# Designing an antibody against a Bacillaceae flagellar protein

A glycine, with no side chain to shield its backbone, sits in a short loop at the binding site of this Bacillaceae flagellar protein. Nearby lie an isoleucine, a lysine and a helix lined with glutamates.

The target sequence: MFMKDFGICSRCGQMTYIAYDFCRNCYNEEEETIHEIKTYLRTHPRANAMDISSGTGISISKITRLIKNGMIV

The starting antibody Fv: VH: EVQLEESGGGLVTPGGSLRLSCAASGYSFSDYSMSWVRQTPEKRLEWVAFIQYDGKIKSYPDTVKGRFTISRDDAKNTLYLQMSSLQSEDTAMYYCTRAGSGGFKYWGRGTTLTVSS VL: QAVVTQESALTTSPGETVTLTCRSSTGAVTDGHEANWVQEKPDHLFTGLIGATSNRYAGVPVRFSGSLIGGKAALTITGAQTEDEAIYFCALSKGTRSVFGGGTKLTVL

In silico complex, binder last:
């Protein structure tokens, strides 16, 4: 169950099959990881990077890099 | 695309040992914590091991604690489950999974362990 | 030790809405349990659907949603499809530890 919906990619504008509003070419590991962290923060709004790492299983170094790069607010 | 492939299952007599492997690809293996989950012949799922992305935290349910050891080799993108003192109750299909937000998103196809006298 | 309980079987029809539930022997299910849902199809094809109670993973059809209803975790399929015929497991987690329910076999006729 990967690309199930037909629609417009939010990043590139191409009409094709999408997941999370992105086509296959624009969807990647980083965007999946960003989504997972943001999703965790919706239910754990006071979580710091260590809490996020523990709850998601994602490395602290990756979380810290995403925050520093402005990908997570 | 994330892919997980288990191997190393087989037939073992009670008290025996076996090591399972899980080859991971399609993602940055060293950035993610991993788990092993098994499905018994009765179709029940049981979580059996967790390892943190850096290998520093491991956890097990009481049913396997002291007999199973999870480990990882990030250079080979491979997860392991070393099993010893195997009992008939350990008969199951074993899956590696990528742990995350309280869940198990990506699964392999499984490898079968049969413990029989 | 906590026991996680699901309906053993449910039947629905294409286009109908069906809700599967997941309860804990220790009390009401809350967001702290990080309820999650996994689909099993033949042969041994497992796919994660929902994590952290309500967070649908990438690539999962929008007809699947997760929630808390009446102290239980719930998986709702809005407009069931014939390909949704499968076994659905929930799991409840605390920290690094998880407990699975017995699974619900969903039949779509």
């Amino acid at each position: 169950m990967f690309m199930k919906d037909f629609g417009i990619c939010s990043r590139c504008g191409q009409m094709t099959y999408i997941a999370y509003d992105f086509c296959r070419n624009c969807y990647n590991e980083e965007e999946e990881t960003i989504h997972e962290i943001k999703t965790y923060l919706r239910t754990h709004p006071r979580a710091n990077a260590m809490d996020i790492s523990s709850g998601t299983g994602i490395s602290i170094s990756k979380i810290t890099r995403l925050i520093k790069n402005g990908m997570i607010v | 695309e994330v892919q997980l492939e288990e191997s190393g299952g087989g037939l073992v007599t009670p008290g025996g040992s076996l090591r399972l492997s899980c080859a991971a690809s399609g993602y940055s293996f060293s950035d993610y914590s991993m788990s092993w989950v098994r499905q018994t012949p009765e179709k029940r799922l049981e979580w059996v091991a967790f390892i943190q992305y850096d290998g520093k935290i491991k956890s097990y349910p009481d049913t396997v604690k002291g007999r199973f050891t999870i480990s990882r080799d990030d250079a080979k993108n491979t997860l392991y489950l070393q099993m010893s003192s195997l009992q008939s109750e350990d008969t199951a299909m074993y899956y590696c999974t990528r742990a995350g937000s309280g869940g198990f998103k990506y699964w392999g196809r499984g490898t079968t362990l049969t413990v029989s006298s | 030790q906590a026991v996680v309980t699901q309906e053993s079987a449910l039947t629905t029809s294409p286009g109908e809405t069906v809700t599967l539930t997941c309860r804990s022997s220790t009390g009401a299910v809350t967001d702290g349990h990080e309820a999650n849902w996994v689909q099993e199809k033949p042969d041994h094809l497992f796919t994660g659907l929902i994590g952290a109670t309500s967070n649908r993973y990438a690539g999962v059809p929008v007809r699947f949603s997760g929630s808390l209803i009446g102290g239980k975790a719930a998986l709702t399929i809005t407009g069931a499809q014939t390909e949704d015929e499968a076994i659905y497991f929930c799991a409840l987690s605390k920290g690094t530890r998880s407990v699975f329910g017995g699974g619900t076999k969903l039949t779509v006729l």

All structures and binding outcomes here are computed, not measured. The prefixes H: and L: mark the binder's heavy and light chains, target residues have no prefix, and numbering is sequential along each chain. Each mutant is built on and compared with the baseline, the best design so far, and its changes carry forward only if it ranks higher.

## H:Y27N, H:Y53L and H:S101E

In CDR-H1, H:Y27 grazes E29. H:Y53 in CDR-H2 rests on I58 and S59, and H:S101 in CDR-H3 has a backbone hydrogen bond with E36. Would these changes be expected to raise or lower binding?

Prediction: Lower it sharply, most likely. No reliable pose emerges, but the added glutamate may be repelled by the acidic helix.

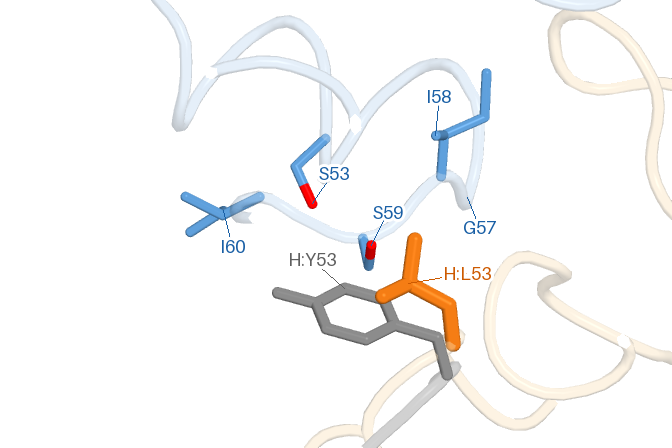
H:Y53L is overlaid on the baseline pose near S53, G57, I58, S59 and I60, with the old side chain gray, the new one orange and target residues blue. Here and below, any dashes link polar atoms that lie close in one sampled model; the text follows the consensus of the predictions, so the two can differ.

## H:K105N, L:N55T and L:R56P

H:K105 in CDR-H3 forms a salt bridge with E32. In CDR-L2, L:N55 lies against T39 and L:R56 brushes H35. Can I order this mutant without worrying about losing binding?

Prediction: No, binding likely drops. The pose is uncertain, though asparagine lacks the charge to pair with E32, which may contribute.

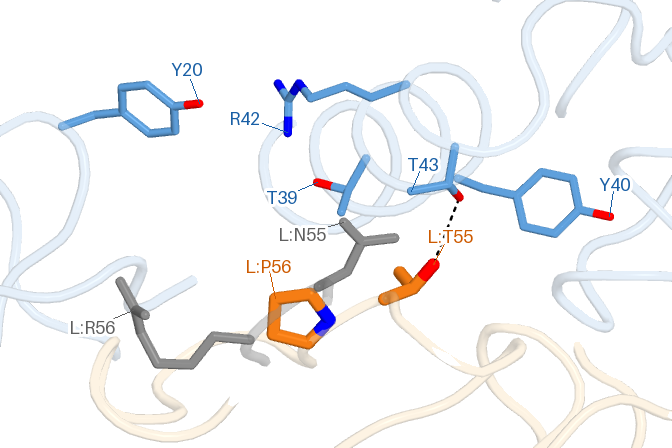
L:N55T and L:R56P appear with Y20, T39, Y40, R42 and T43.

## H:Y32R and H:S33N

In CDR-H1, H:Y32 hydrogen-bonds to T33 and K62 and leans on I58, while H:S33 bonds to the backbone of G57. How should this mutant rank against the baseline?

Prediction: Far above it, and it becomes the baseline. H:R32 keeps the T33 and I58 contacts and trades the K62 bond for salt bridges with E29 and E36. H:N33 retains the backbone-to-backbone bond with G57. The pose shifts, bringing L:A52 onto Y40 and L:A58 onto H35. A positive charge facing the acidic helix plausibly explains the gain, though neither change is tested alone.

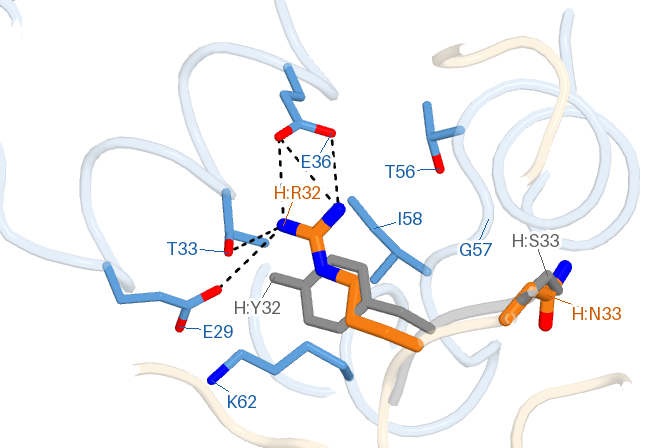
H:Y32R and H:S33N appear with E29, T33, E36, G57, I58 and K62.

## H:Y27H, H:S28W and H:A99G

H:Y27 now rests against E29, which H:S28 only grazes. H:A99 in CDR-H3 brushes T56 and G57. Do these changes damage binding?

Prediction: They don't; modelled binding improves, and this mutant becomes the baseline. H:H27 makes backbone hydrogen bonds with R11 and E29 and nestles against C12 and C26. H:W28 lies against E29 with a backbone bond to it, while H:G99 has no lasting contact. Elsewhere, H:R98 pairs with E32 and H:Y53 meets I58, although H:D31 loses packing on S59 and H:G102 its bond to G55. A closer fit of CDR-H1 may be responsible, but the credit cannot be divided.

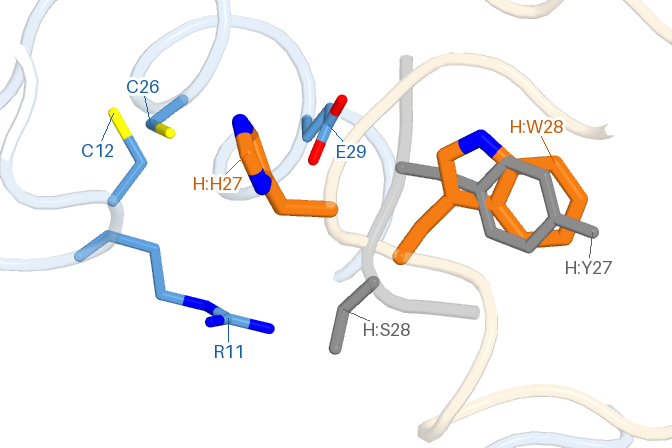
H:Y27H and H:S28W appear with R11, C12, C26 and E29, the earlier binder overlaid on the new pose.

## H:R32H, H:Y53V and H:G102L

H:R32 engages T33, E36 and I58, and H:Y53 covers I58 and S59. H:G102 in CDR-H3 has no stable contact. What is the expected outcome?

Prediction: Binding is likely much impaired. No dependable pose is found. Histidine, shorter than arginine and mostly neutral, probably cannot maintain the E36 salt bridge, and valine offers less packing surface than tyrosine.

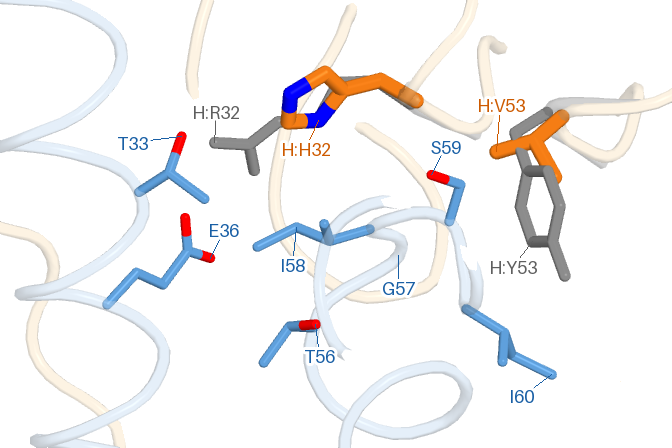
H:R32H and H:Y53V appear with T33, E36, I58 and S59.

## H:H27Y, H:W28S and H:R32Y

H:H27 touches R11, C12, C26 and E29, H:W28 lies on E29, and H:R32 pairs with E36. Does restoring the starting residues here favor binding or disfavor it?

Prediction: It is expected to disfavor it strongly. H:Y27 and H:S28 only skim E29. H:Y32 bonds to T33 and K62 but cannot form a salt bridge, and H:R98 also releases E36. H:K105 picks up that glutamate, apparently without making up for the looser CDR-H1.

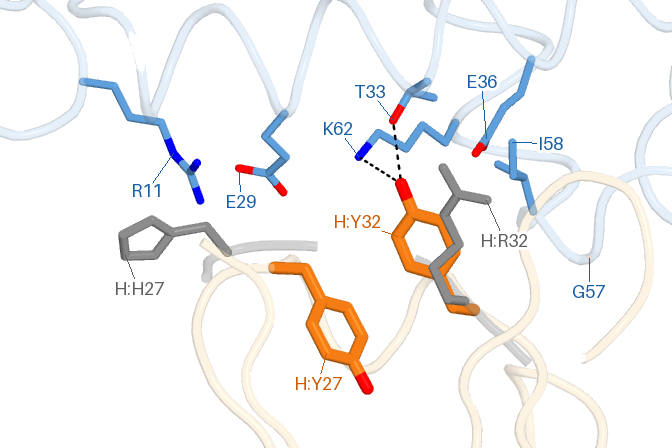
H:R32Y and H:H27Y appear with R11, E29, T33, E36, I58 and K62.

## H:N33F, L:S54N and L:A58N

H:N33 holds G57 backbone to backbone. In CDR-L2, L:S54 grazes T43 and L:A58 sits against H35. Would these changes raise or lower binding?

Prediction: Lower it greatly, most likely. H:F33 keeps the G57 bond and L:N54 still grazes T43, but L:N58 scarcely reaches H35. Packing of L:A52 on Y40 and L:Y57 on E36 disappears, as does the H:W28 bond to E29. The larger side chains may unsettle how the antibody sits.

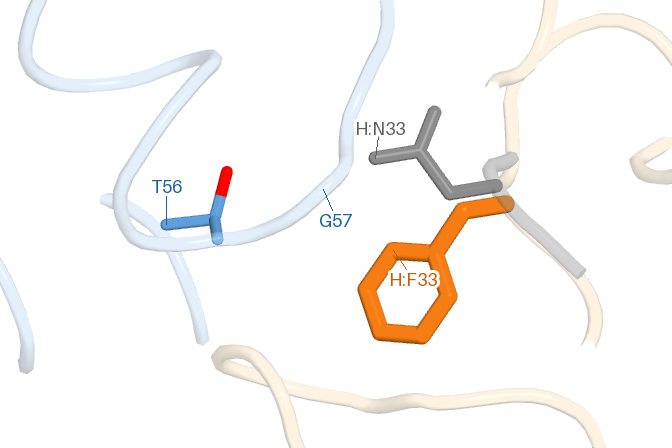
H:N33F appears with T56 and G57.

## H:G102D and L:N55L

H:G102 has no lasting contact, while L:N55 rests on T39 and hydrogen-bonds to T43. Can I order this mutant without risking binding?

Prediction: No, binding likely drops. H:D102 meets T56 and G57, and L:L55 lies across E36, T39 and Y40 without the T43 bond. The salt bridges from H:D31 to K62 and H:R98 to E32 vanish, along with H:Y106 packing on E32. The new packing seems a poor trade for those polar contacts.

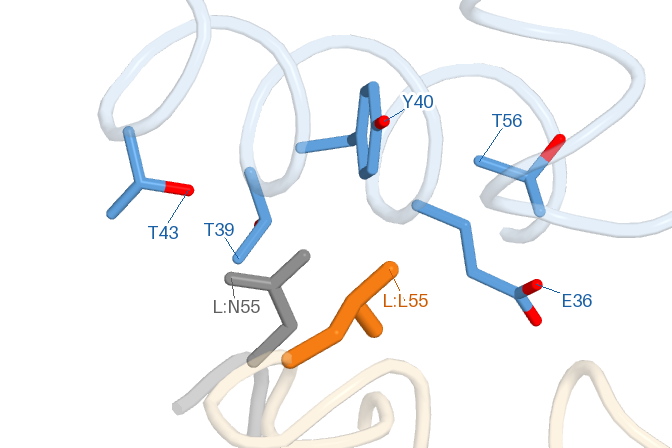
L:N55L appears with E36, T39, Y40, T43 and T56.

## H:D31N and L:N55Q

H:D31 in CDR-H1 forms salt bridges with R11 and K62 and hydrogen-bonds to S59. L:N55 touches T39 and T43. Where should this mutant rank?

Prediction: Far below the baseline. H:N31 keeps the S59 bonds but loses the salt bridges. L:Q55 preserves its position's contacts, though L:A52 leaves Y40 and L:Y57 leaves E36. Removing the negative charge beside R11 and K62 is a likely cause, but the longer glutamine may contribute.

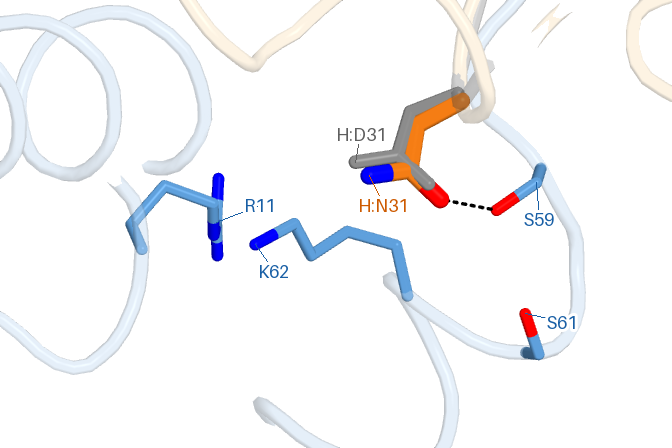
H:D31N appears with R11, S59, S61 and K62.

## H:G26Y, H:N33D and H:G102D

H:G26 in CDR-H1 brushes E29, H:N33 bonds to G57, and H:G102 has no regular partner. Do these changes damage binding?

Prediction: They do; computed binding suffers badly. H:Y26 finds no stable contact, H:D33 keeps the G57 bond, and H:D102 meets G55 and T56. H:H27 loses its R11 bond and H:Y53 slips off I58. Replacing glycines may strain the loops, and extra negative charge may suit this largely acidic site poorly.

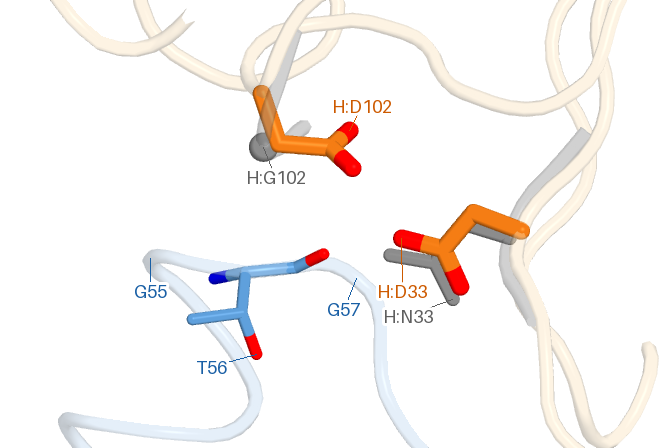
H:G102D and H:N33D appear with G55, T56 and G57.

## H:H27Y, H:R32Y and H:N33D

H:H27 bonds to R11 and E29, H:R32 pairs with E36, and H:N33 holds G57. What outcome is expected against the baseline?

Prediction: Binding is likely severely impaired. H:Y27 only skims E29, H:Y32 keeps T33 and I58 without E36, and H:D33 retains G57. H:R98 loses E36, while H:Y53 and H:Y106 lose packing. New contacts, including a bond from L:E34 to the target's H44, apparently cannot offset the weaker charge pairing.

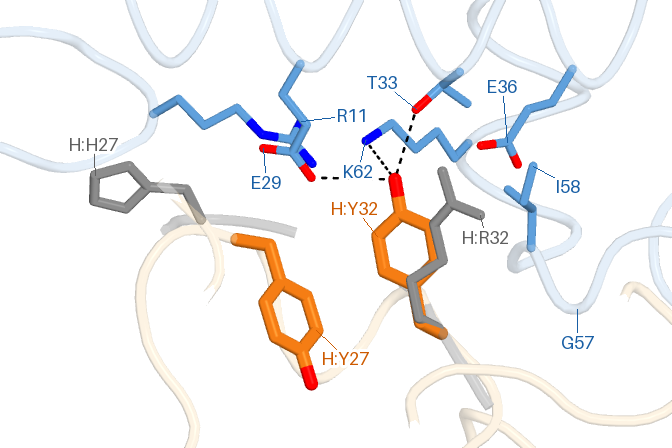
H:R32Y and H:H27Y are drawn beside R11, E29, T33, E36, G57 and I58.

## H:S101D, H:G102A and L:S54R

H:S101 now hydrogen-bonds to the backbone of the target's S54. H:G102 has no stable contact, and L:S54 grazes T43. Do these changes favor binding or disfavor it?

Prediction: They likely disfavor it. H:D101 only brushes S54 and G57, H:A102 meets G55 and T56, and L:R54 still grazes T43. H:W28 loses its E29 bond. Aspartate cannot donate a hydrogen bond as serine's hydroxyl can, which may explain part of the decline.

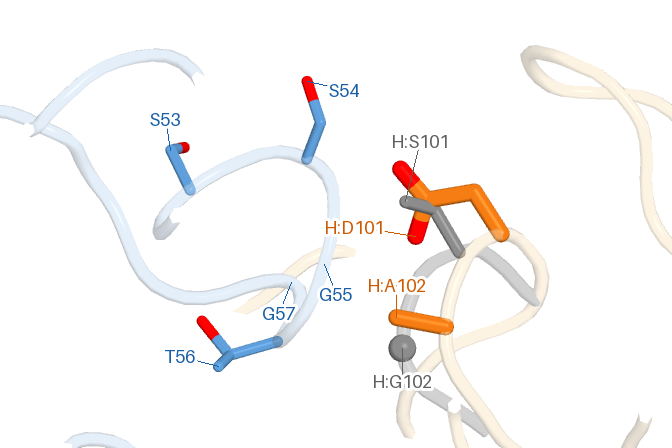
H:G102A and H:S101D appear with the target stretch from S53 to G57.

## H:W28S, L:G32D and L:E34H

H:W28 lies on E29. In CDR-L1, L:G32 has no lasting contact and L:E34 skims G55. Would these changes raise or lower binding?

Prediction: Lower it, most likely. H:S28 keeps the backbone bond to E29 but not the packing, and the new light-chain residues make little or no contact. H:R98 swaps E32 and E36 for E29, while H:K105 gains E36 and L:D31 bonds to the target's H44. Losing tryptophan's broad surface may matter, but the rearrangement obscures the cause.

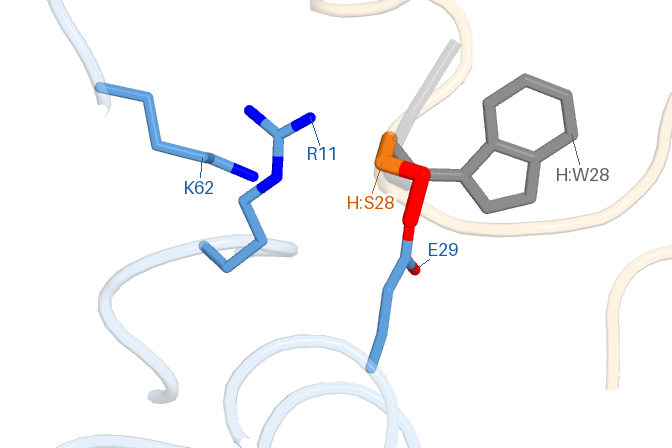
H:W28S appears with R11, E29 and K62.

## H:R98N, H:G102A and H:Y106S

In CDR-H3, H:R98 forms salt bridges with E32 and E36, H:Y106 bonds to and rests on E32, and H:G102 has no regular partner. Can I order this mutant without fear of weaker binding?

Prediction: No, binding likely drops steeply. None of the new residues holds a target contact, and H:W28 loses its E29 bond, although H:K105 gains E36. Short, neutral side chains probably lack the reach and charge these glutamates call for.

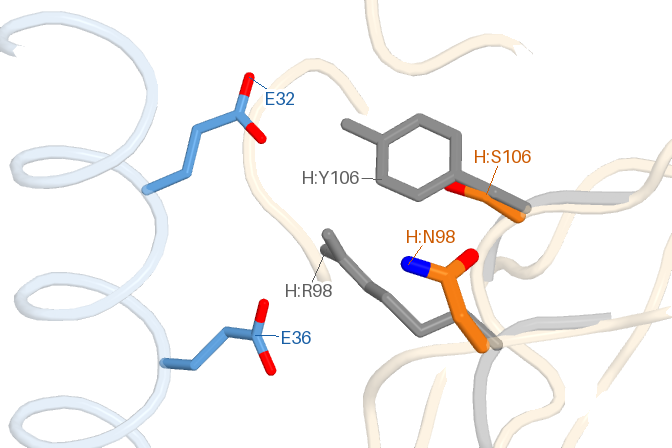
H:R98N and H:Y106S appear with E32 and E36.

## H:H27Q, H:R32P and L:R56M

H:H27 sits against C12 and C26, H:R32 engages T33, E36 and I58, and L:R56 brushes H35 and T39. How should this mutant rank?

Prediction: Far below the baseline. The pose is too uncertain to assign contacts. Proline removes the charge facing E36 and may also distort CDR-H1.

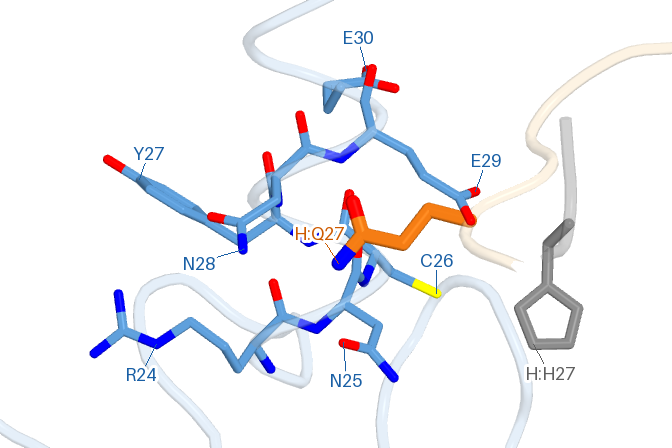
H:H27Q is overlaid on the baseline pose beside the target stretch from R24 to E30.

## H:D31N, H:N33T and L:S54L

H:D31 pairs with R11 and K62, H:N33 holds G57, and L:S54 grazes T43. Do these changes harm binding?

Prediction: They do; modelled binding suffers greatly. H:N31 keeps its S59 bonds but has no salt bridges. H:T33 adds a bond to G57, L:L54 settles against T43, and H:G102 bonds to G55. As in the earlier H:D31N mutant, the lost charge is the leading suspect, and added neutral contacts do not seem to replace it.

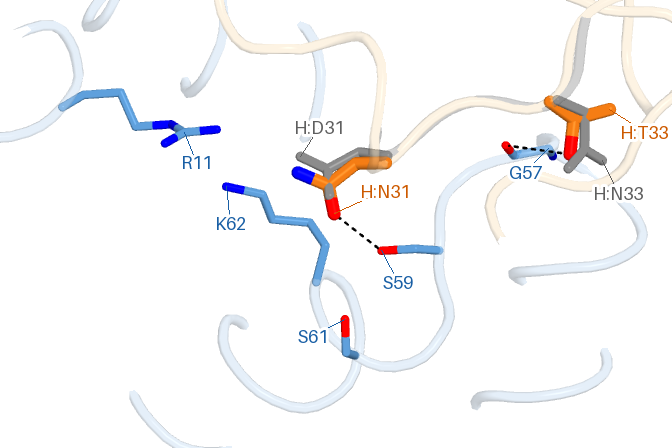
H:D31N and H:N33T appear with R11, G57, S59, S61 and K62.

## H:R32M, H:Y106N and L:Y57H

H:R32 engages T33, E36 and I58, H:Y106 bonds to E32, and L:Y57 in CDR-L2 leans on E36. What is the expected result?

Prediction: Binding is likely much impaired. H:M32 keeps only I58, and H:N106 loses its hold on the target. H:R98 loses its salt bridges and H:W28 its E29 bond. L:H57, L:A58 and H:K105 gain bonds to E36, but these seemingly cannot replace the lost contacts along the acidic helix.

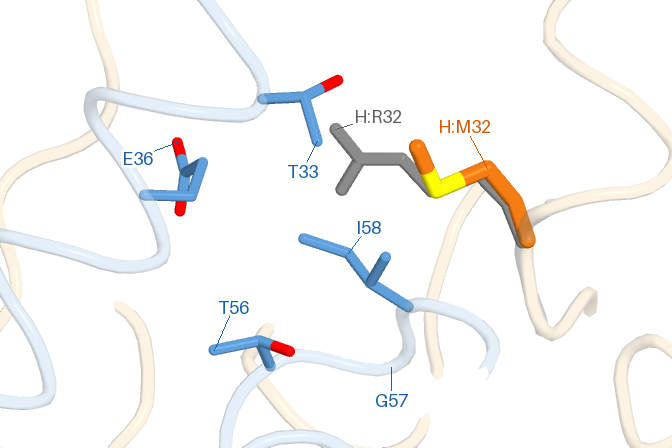
H:R32M appears with T33, E36, T56, G57 and I58.

## The resulting design

The best design carries H:Y32R and H:S33N, followed by H:Y27H, H:S28W and H:A99G. It is predicted to bind far better than the start, with moderate confidence in the modelled interface.

Its sequence: VH: EVQLEESGGGLVTPGGSLRLSCAASGHWFSDRNMSWVRQTPEKRLEWVAFIQYDGKIKSYPDTVKGRFTISRDDAKNTLYLQMSSLQSEDTAMYYCTRGGSGGFKYWGRGTTLTVSS VL: QAVVTQESALTTSPGETVTLTCRSSTGAVTDGHEANWVQEKPDHLFTGLIGATSNRYAGVPVRFSGSLIGGKAALTITGAQTEDEAIYFCALSKGTRSVFGGGTKLTVL

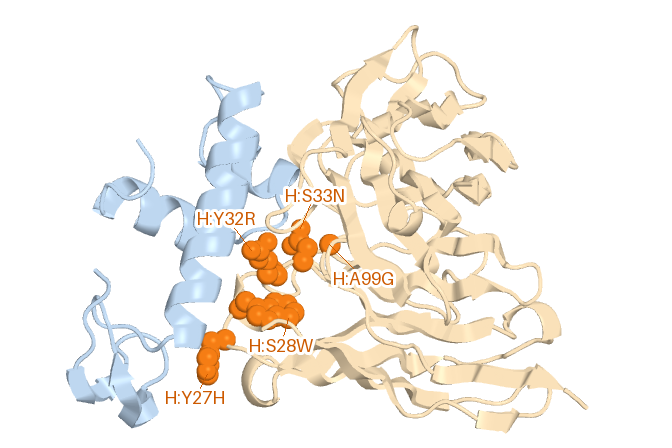
The whole final complex shows the target in pale blue and the binder in pale orange, with side chains that differ from the start as orange spheres.

## What this target wants from a binder

The predictions favor charge matched to each patch. The acidic helix is best met by long, positive side chains: H:R32 at E36, H:R98 at E32 and E36, and H:K105 at E32, supported by the hydrogen bond and packing of H:Y106. R11 and K62 instead favor the negative charge of H:D31.

Shape complements those charges. The favored design places H:H27 against C12 and C26, H:W28 on E29, and H:Y53 over I58 and S59. Small polar residues serve at H:S101 and L:N55, while L:A52, L:Y57 and L:A58 pack along the helix. The backbone bond from H:N33 to G57 survives every side chain tried, so keeping it does not ensure a good predicted outcome.

The predictions argue against neutralizing H:D31, H:R32 or H:R98, shrinking the aromatic contacts, and adding acidic residues at H:N33, H:S101 or H:G102. Every mutant combines changes, so each of these single-position preferences remains an inference.